User: The target is the succinate dehydrogenase flavoprotein subunit from Rhodobacterales.

Target sequence: MTLISRHKIPALALVAGLVLAACSPQAQDRIARDAARSTVNRVVTDRFPGVPVEPAINCIIDNASATQIYALAGDSVTGPTESTVEIVRDIVSKRETLTCLAAEGLPALIR

Starting nanobody, numbered sequentially along the chain: DVQLQASGGGSVQAGGSLRLSCVASQNPDGFVAVGWYRQVPGSQRERVALILLDDISYAGSVEGRFTISRDNAKNSIYLQMNNLKPEDSAVYYCRAVNLGDYWGQGTQVTVSS

Predicted complex (target, then binder):
């Protein structure tokens, strides 16, 4: 009997679609990191000309806290502000980030 | 953004001492490198002393006489200069590097015979 299938299948498909669209924590983290990379790219390009952009972005993203990643991700739509630059400065000031930057060749700029 | 203010220069007789100071607008531990450079008119700026992360290095001409340090509580970078020689006369600049490359305005050191 096909009548039951029509009404229940559309409702089940919508519920299943919503559940499948609910991203896993790993997928949400990847999305947030990608958006945060876009924000950091803008900050580095706009405020720090001459820096090797890709290594700087990698060092910043790899050493940002989850809270910092989500804040940077939120700024990807509206563009970076002074508070965005402060977040990047805070991440850069971490010992782990400084070690990453040194390993990526920023010491060559210190000659 | 980041600002560096150098001070402590002056005139001193050979064999004397001076202490240069550089006040930063942020904690010096937040830089990959901090250092002191010097320049005589008509010459290239030369590195005198550098703290790269925790590794300290000096130009050979000043090793044993000069000491670089930092004081995070005062946001300051210092250069203690002992047993000064006339060839140490120059404008001394502090430098700090992270993503940006920042220089102080310089302070004149004059060592007379």
């Amino acid at each position: 009997m096909t009548l039951i299938s029509r009404h229940k299948i559309p409702a089940l498909a919508l519920v299943a679609g919503l559940v499948l669209a609910a991203c896993s924590p790993q997928a949400q983290d990847r999305i947030a990191r990608d958006a945060a990379r876009s924000t950091v790219n803008r900050v580095v390009t706009d405020r720090f000309p001459g820096v090797p952009v890709e290594p700087a972005i990698n060092c910043i993203i790899d050493n940002a806290s989850a809270t910092q990643i989500y804040a940077l991700a939120g700024d990807s739509v509206t563009g970076p502000t002074e508070s965005t630059v402060e977040i990047v400065r805070d991440i850069v000031s971490k010992r782990e980030t400084l070690t990453c930057l040194a390993a990526e060749g920023l010491p060559a700029l210190i000659r | 953004d980041v600002q560096l203010q150098a001070s402590g220069g002056g005139s001193v007789q050979a064999g004397g001492s001076l202490r240069l100071s550089c006040v930063a607008s942020q904690n010096p531990d937040g830089f990959v490198a901090v250092g002191w450079y010097r320049q005589v008119p008509g010459s290239q700026r030369e590195r005198v002393a550098l703290i790269l992360l925790d590794d300290i290095s000096y130009a050979g001409s000043v090793e044993g006489r000069f000491t670089i340090s930092r004081d995070n509580a005062k946001n300051s970078i210092y250069l203690q200069m002992n047993n000064l020689k006339p060839e140490d006369s120059a404008v001394y600049y502090c430098r700090a590097v992270n993503l940006g490359d920042y220089w102080g305005q310089g302070t004149q050191v004059t060592v007379s015979s």

Advisor: All structures and binding changes here are computed from modelled interfaces, not measured.

User: What does D29->F + L99->I do to the nanobody?

Advisor: In CDR1, D29 grazes target S93 and L98; in CDR3, L99 nestles against target F48, V92 and L101. Predicted binding is far weaker than for the parent, the best design so far. No reliable pose emerges, and neither substitution can be blamed individually.

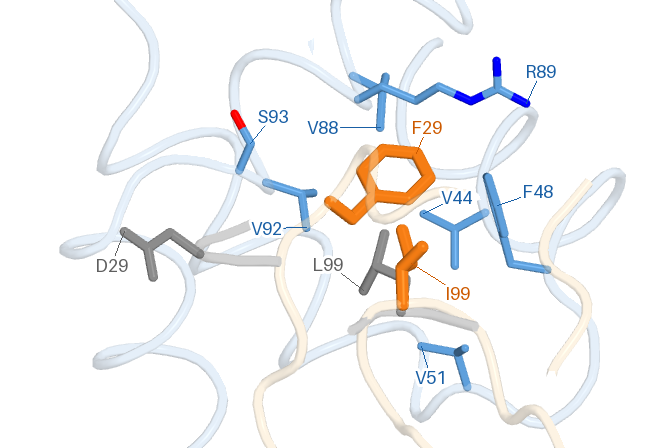
L99->I and D29->F near target F48, V92 and S93, with old side chains gray, new ones orange and target residues blue. Each close-up shows one of several predicted models, with close polar atoms joined by dashes; the text goes by what most predictions agree on, which may be fewer bonds.

User: And L99->S?

Advisor: This replaces the leucine against target F48, V92 and L101. Predicted affinity decreases sharply, and the pose becomes uncertain. Serine is probably too small and polar for that hydrophobic patch.

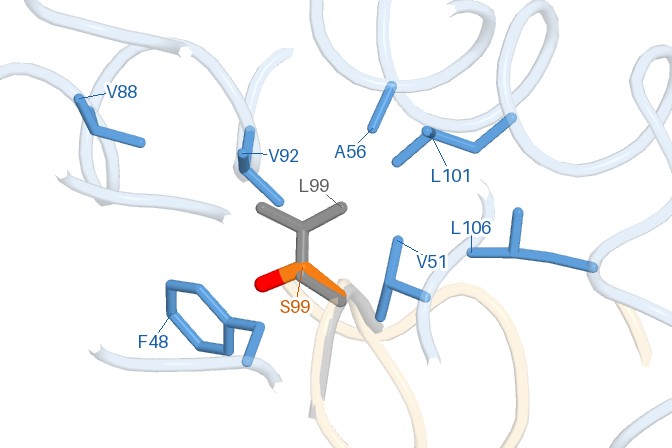
L99->S laid onto the parent's pose, near target F48, V92 and L101.

User: What about G30->V?

Advisor: G30 brushes target S93 and L98. The design ranks about level, so the parent stays. Valine makes the same faint contacts, while binder L99 gains target I60 and binder L52 loses target P107.

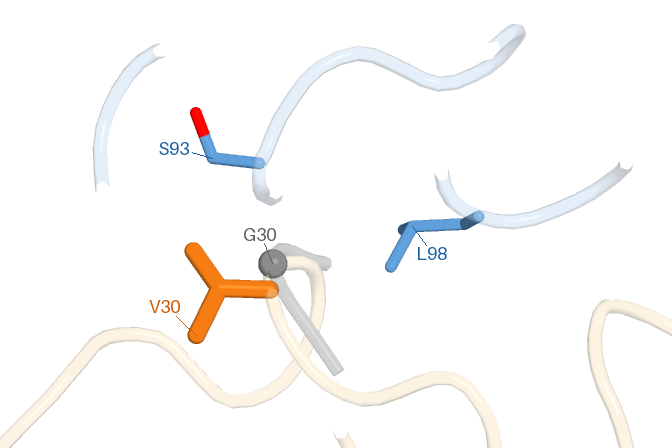
G30->V beside target S93 and L98.

User: How does L53->I + L99->I + Y102->F fare?

Advisor: L53, in CDR2, rests on target L98 and A102, L99 occupies its hydrophobic patch, and Y102 skims target F48. The design ranks far lower. Conservative as the substitutions look, there is no dependable pose to explain why.

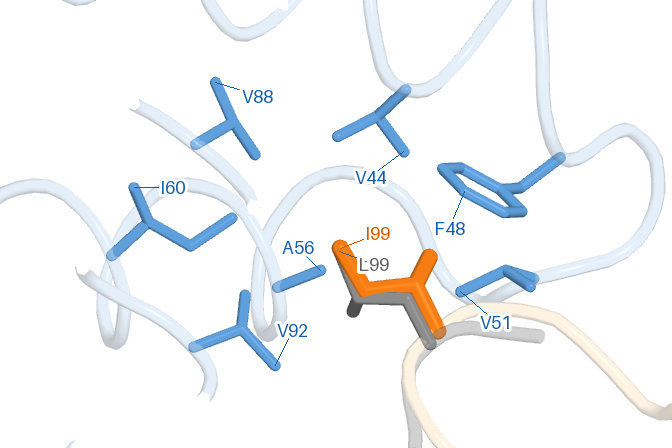
L99->I among target F48, V51 and V92.

User: What happens with binder R95->L?

Advisor: This CDR3 arginine lies against target I110. Predicted binding is much weaker, with no trustworthy pose. Hydrophobic contact alone seems not to replace arginine's reach and polar tip.

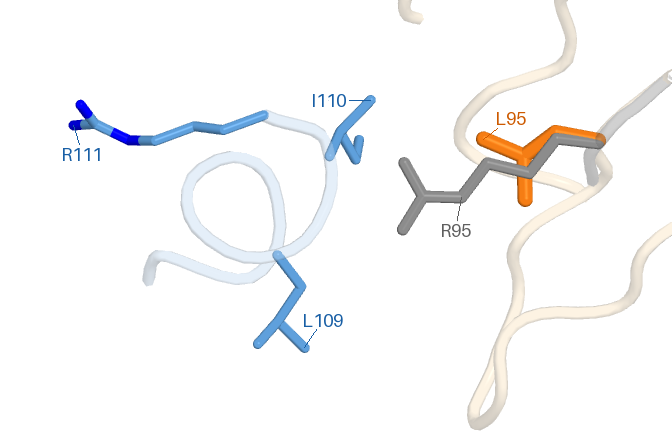
Binder R95->L laid onto the parent's pose, near target L109, I110 and R111.

User: And Y102->D?

Advisor: Y102 touches target F48 only lightly. Predicted affinity nevertheless decreases steeply, and the placement is unresolved. A carboxylate may be unwelcome there, or the ring may support CDR3; that faint contact explains little.

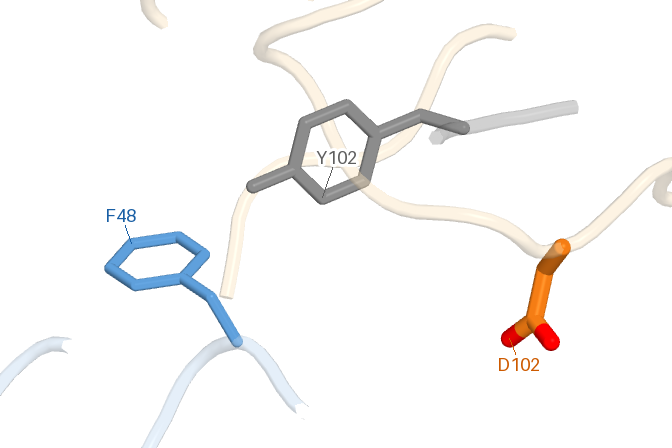
Y102->D laid onto the parent's pose, beside target F48.

User: What about G30->D + L99->I + D101->N?

Advisor: G30 grazes target S93 and L98, L99 meets target F48, V92 and L101, and binder D101 has no stable contact. Predicted affinity increases, making this the parent. D30 settles against target S93, and I99 adds target V51 to leucine's contacts. N101 stays clear of the target, and binder L52 loses target P107. Isoleucine may fill the patch better, but it also appears in both earlier combinations that fell, so credit belongs to the set.

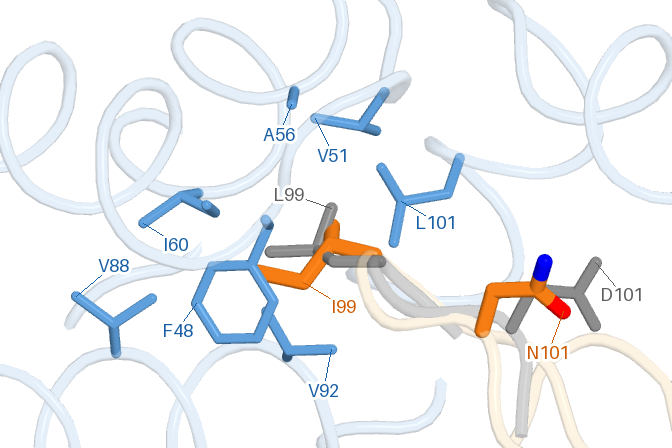
L99->I and D101->N, with target F48, V51, V92 and L101.

User: From there, L53->M + R95->K?

Advisor: In this parent, L53 contacts target R95, L98 and A102, while binder R95 hydrogen-bonds to the backbone of target L109. The design ranks lower. Methionine keeps leucine's contacts, but lysine loses the bond and only skims target L109, I110 and R111. That suggests lysine is the cause, though it isn't isolated.

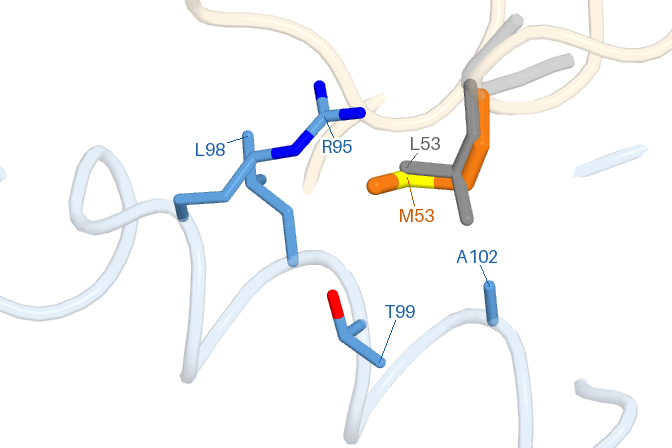
L53->M beside target R95, L98 and A102.

User: And D30->T + I99->L + G100->R?

Advisor: D30 sits against target S93, I99 fills the hydrophobic patch, and G100 brushes target F48. Predicted binding is weaker. T30 keeps its contact and R100 leans on target F48, but L99 gives up target V51 and binder N98 loses target V92. Looser packing around CDR3 may be responsible.

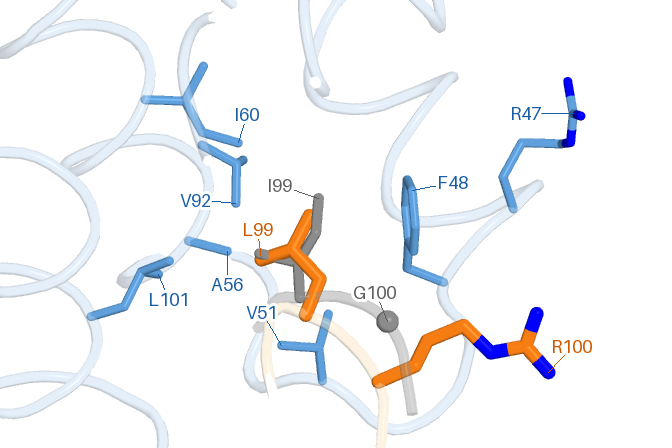
I99->L and G100->R near target F48, V51 and V92.

User: What does V32->K + R95->M + G100->Y do?

Advisor: V32, in CDR1, contacts target L98 and A102, binder R95 bonds to target L109, and G100 grazes target F48. The design ranks far lower, without a credible pose. Putting a charge against a hydrophobic surface and removing the arginine are both plausible causes.

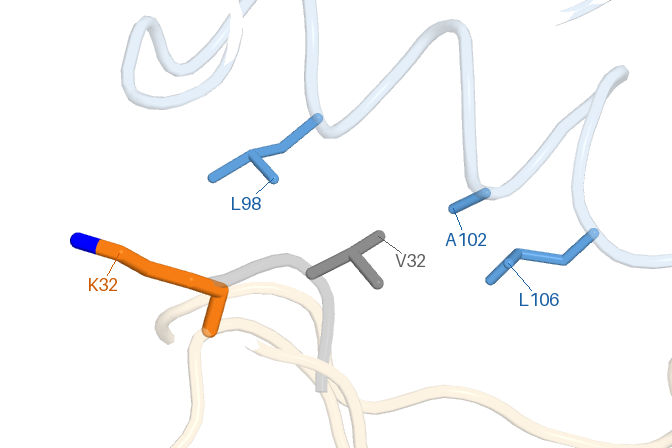
V32->K near target L98, A102 and L106.

User: And N98->Y?

Advisor: N98, in CDR3, lies against target V92. Predicted affinity decreases greatly, leaving the pose in doubt. The ring may be too bulky this close to the target helix.

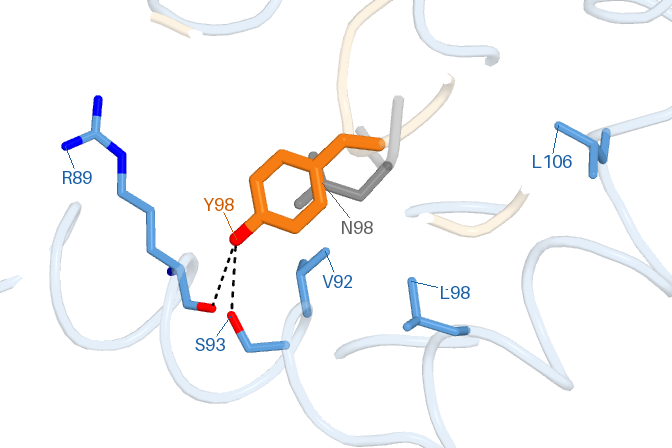
N98->Y near target R89, V92 and S93.

User: What about V32->L?

Advisor: V32 rests on target L98 and A102. Predicted binding is stronger, and this becomes the parent. Leucine keeps target A102 and trades L98 for P107 and I110. Binder L50 and L52 regain target I110 and P107 respectively, although binder L53 loses target A102. The longer side chain seems to bridge this hydrophobic stretch better.

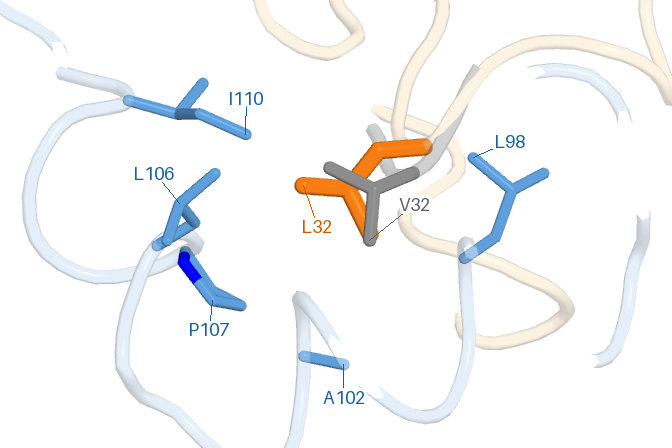
V32->L among target L98, A102, P107 and I110.

User: How about D30->I + L32->V + I99->L?

Advisor: D30 contacts target S93, L32 spans target A102, P107 and I110, and I99 sits in its patch. The design ranks much lower. I30 makes only glancing contacts, V32 shifts to target L98, A102 and L106, and L99 loses target V51. Binder L52 and V97 also release target P107 and I110. Binder R95 regains its backbone bond, apparently too little to offset the lost packing.

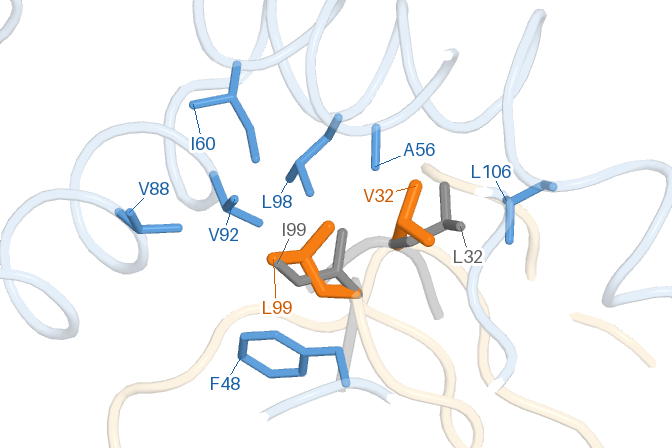
I99->L and L32->V, with target F48, V92, L98 and L106.

User: And D29->Y?

Advisor: D29 now brushes target R95 and L98. Predicted affinity is essentially unchanged, and the parent stays. Y29 forms a backbone hydrogen bond with target R95, to no evident benefit.

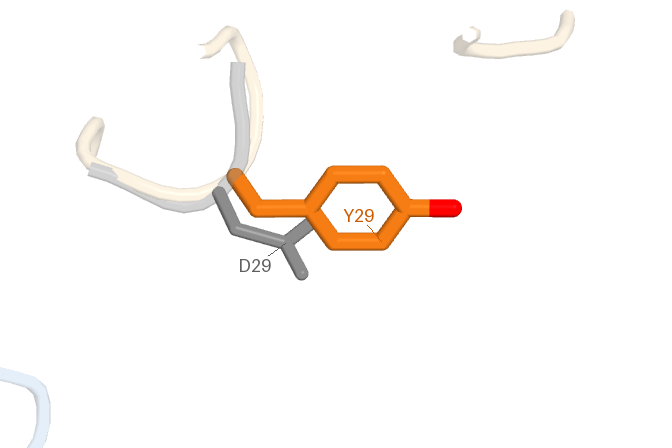
D29->Y, with no target residue close enough to draw.

User: What happens with D30->I + L32->V?

Advisor: D30 meets target S93, and L32 reaches target A102, P107 and I110. Predicted binding is far weaker, even with I99 retained. I30 holds target S93, but V32 retreats to target L98 and A102, and binder L52 loses target P107. Binder R95 again recovers its bond. Given the earlier gain from leucine alone, shortening residue 32 probably contributes.

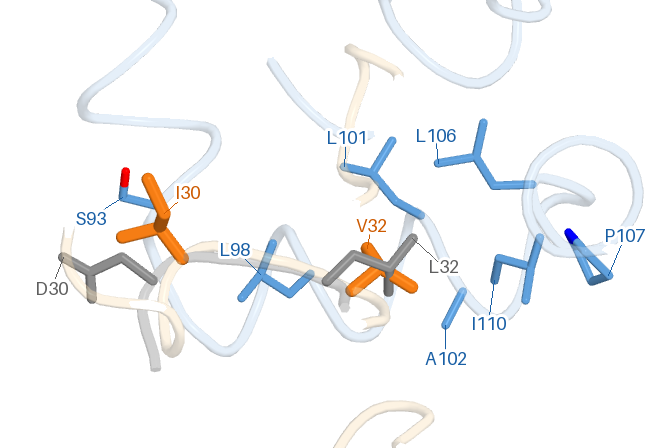
L32->V and D30->I near target S93, L98, A102 and P107.

User: And F31->M + Y102->D?

Advisor: F31 skims target L98, and Y102 skims target F48 and R89. Predicted affinity decreases sharply, with no settled pose. Y102->D does similar damage alone in the starting design, so this says little about methionine.

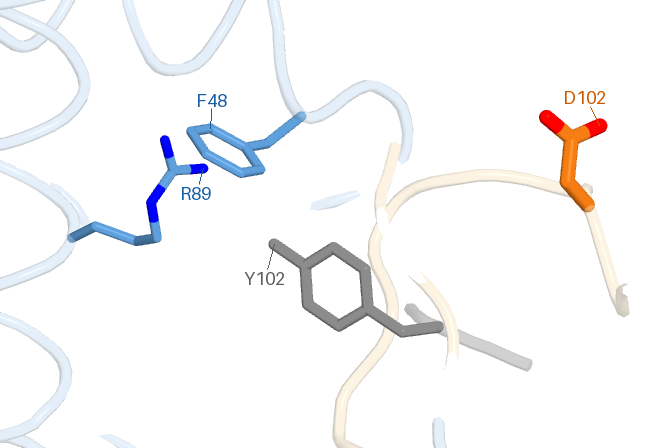
Y102->D laid onto the parent's pose, near target F48 and R89.

User: What about D29->F + D30->G?

Advisor: D29 grazes target R95 and L98, and D30 lies against target S93. The design ranks higher and becomes the parent. F29 makes a backbone hydrogen bond with target R95, while G30 lightly touches target V92, S93 and L98. Tyrosine forms that bond without a gain, so the contacts leave this unexplained. Glycine's flexibility or the loss of negative charge might help.

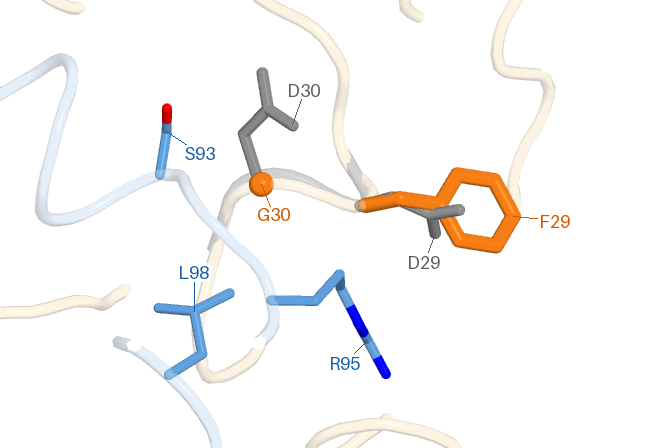
D30->G and D29->F near target S93, R95 and L98.

User: And P28->V + S57->T?

Advisor: Neither P28 in CDR1 nor S57 in CDR2 has a lasting target contact. Predicted binding is about the same, so the parent stays. The replacements make none either. Binder F29 loses its hydrogen bond, and binder R70 moves away from the like-charged target R95.

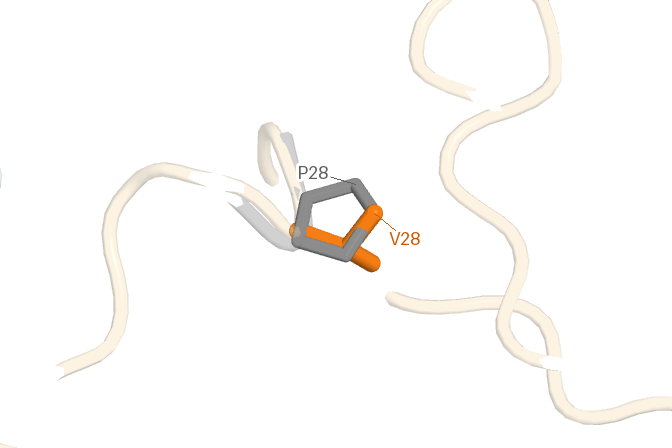
P28->V, with no target residue within drawing range.

User: What does P28->V do alone?

Advisor: P28 sits off the interface. The design again ranks level, leaving the parent in place. Valine stays clear of the target, and the same hydrogen bond and charge repulsion disappear. Both may be minor, or their losses may cancel.

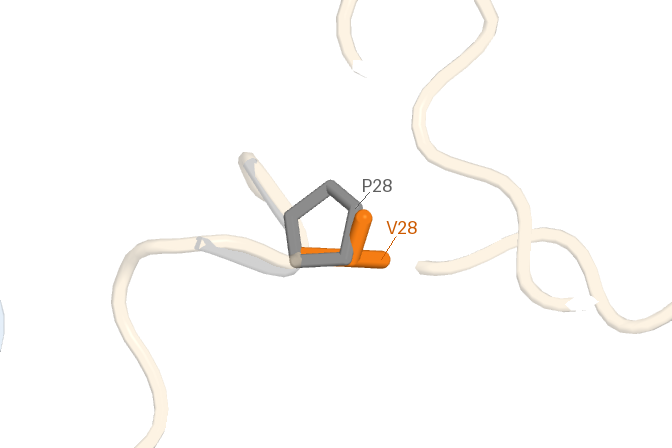
P28->V alone, with no target residue near enough to show.

User: Which design is best overall?

Advisor: The one carrying D29->F + V32->L + L99->I + D101->N, with position 30 back at glycine. It ranks far higher than the start and has a confidently predicted interface.

Final sequence: DVQLQASGGGSVQAGGSLRLSCVASQNPFGFLAVGWYRQVPGSQRERVALILLDDISYAGSVEGRFTISRDNAKNSIYLQMNNLKPEDSAVYYCRAVNIGNYWGQGTQVTVSS

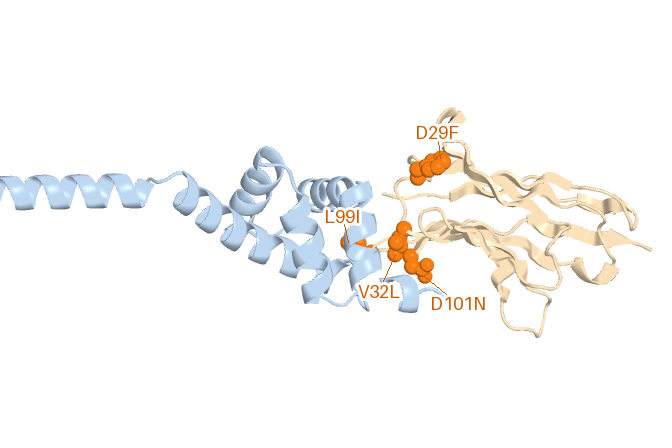
The final complex, with the target pale blue, the binder pale orange and side chains that differ from the start as orange spheres.

User: What does this target want from a binder?

Advisor: The predictions favor aliphatic side chains on two hydrophobic surfaces. Binder I99 covers target F48, V51, V92 and L101, with compact N98 alongside. Binder L32 covers target A102, L106, P107 and I110, supported by binder L50, L52, L53 and V97. Leucine over valine at 32 is the clearest single gain, whereas isoleucine at 99 is favored only in combination.

Polar contacts line the edges. Binder D54 and D1 form salt bridges with target R95 and R89 respectively, and binder Y37 and R47 meet target R111, though none is tested by substitution. The predictions also favor keeping binder R95 and Y102, even though neither is a prominent contact in the final model, and F29 paired with G30.

They disfavor serine at binder position 99, tyrosine at 98, aspartate at 102 and leucine at 95. Other replacements of binder R95, and lysine at 32, also look risky, though they appear only in combinations.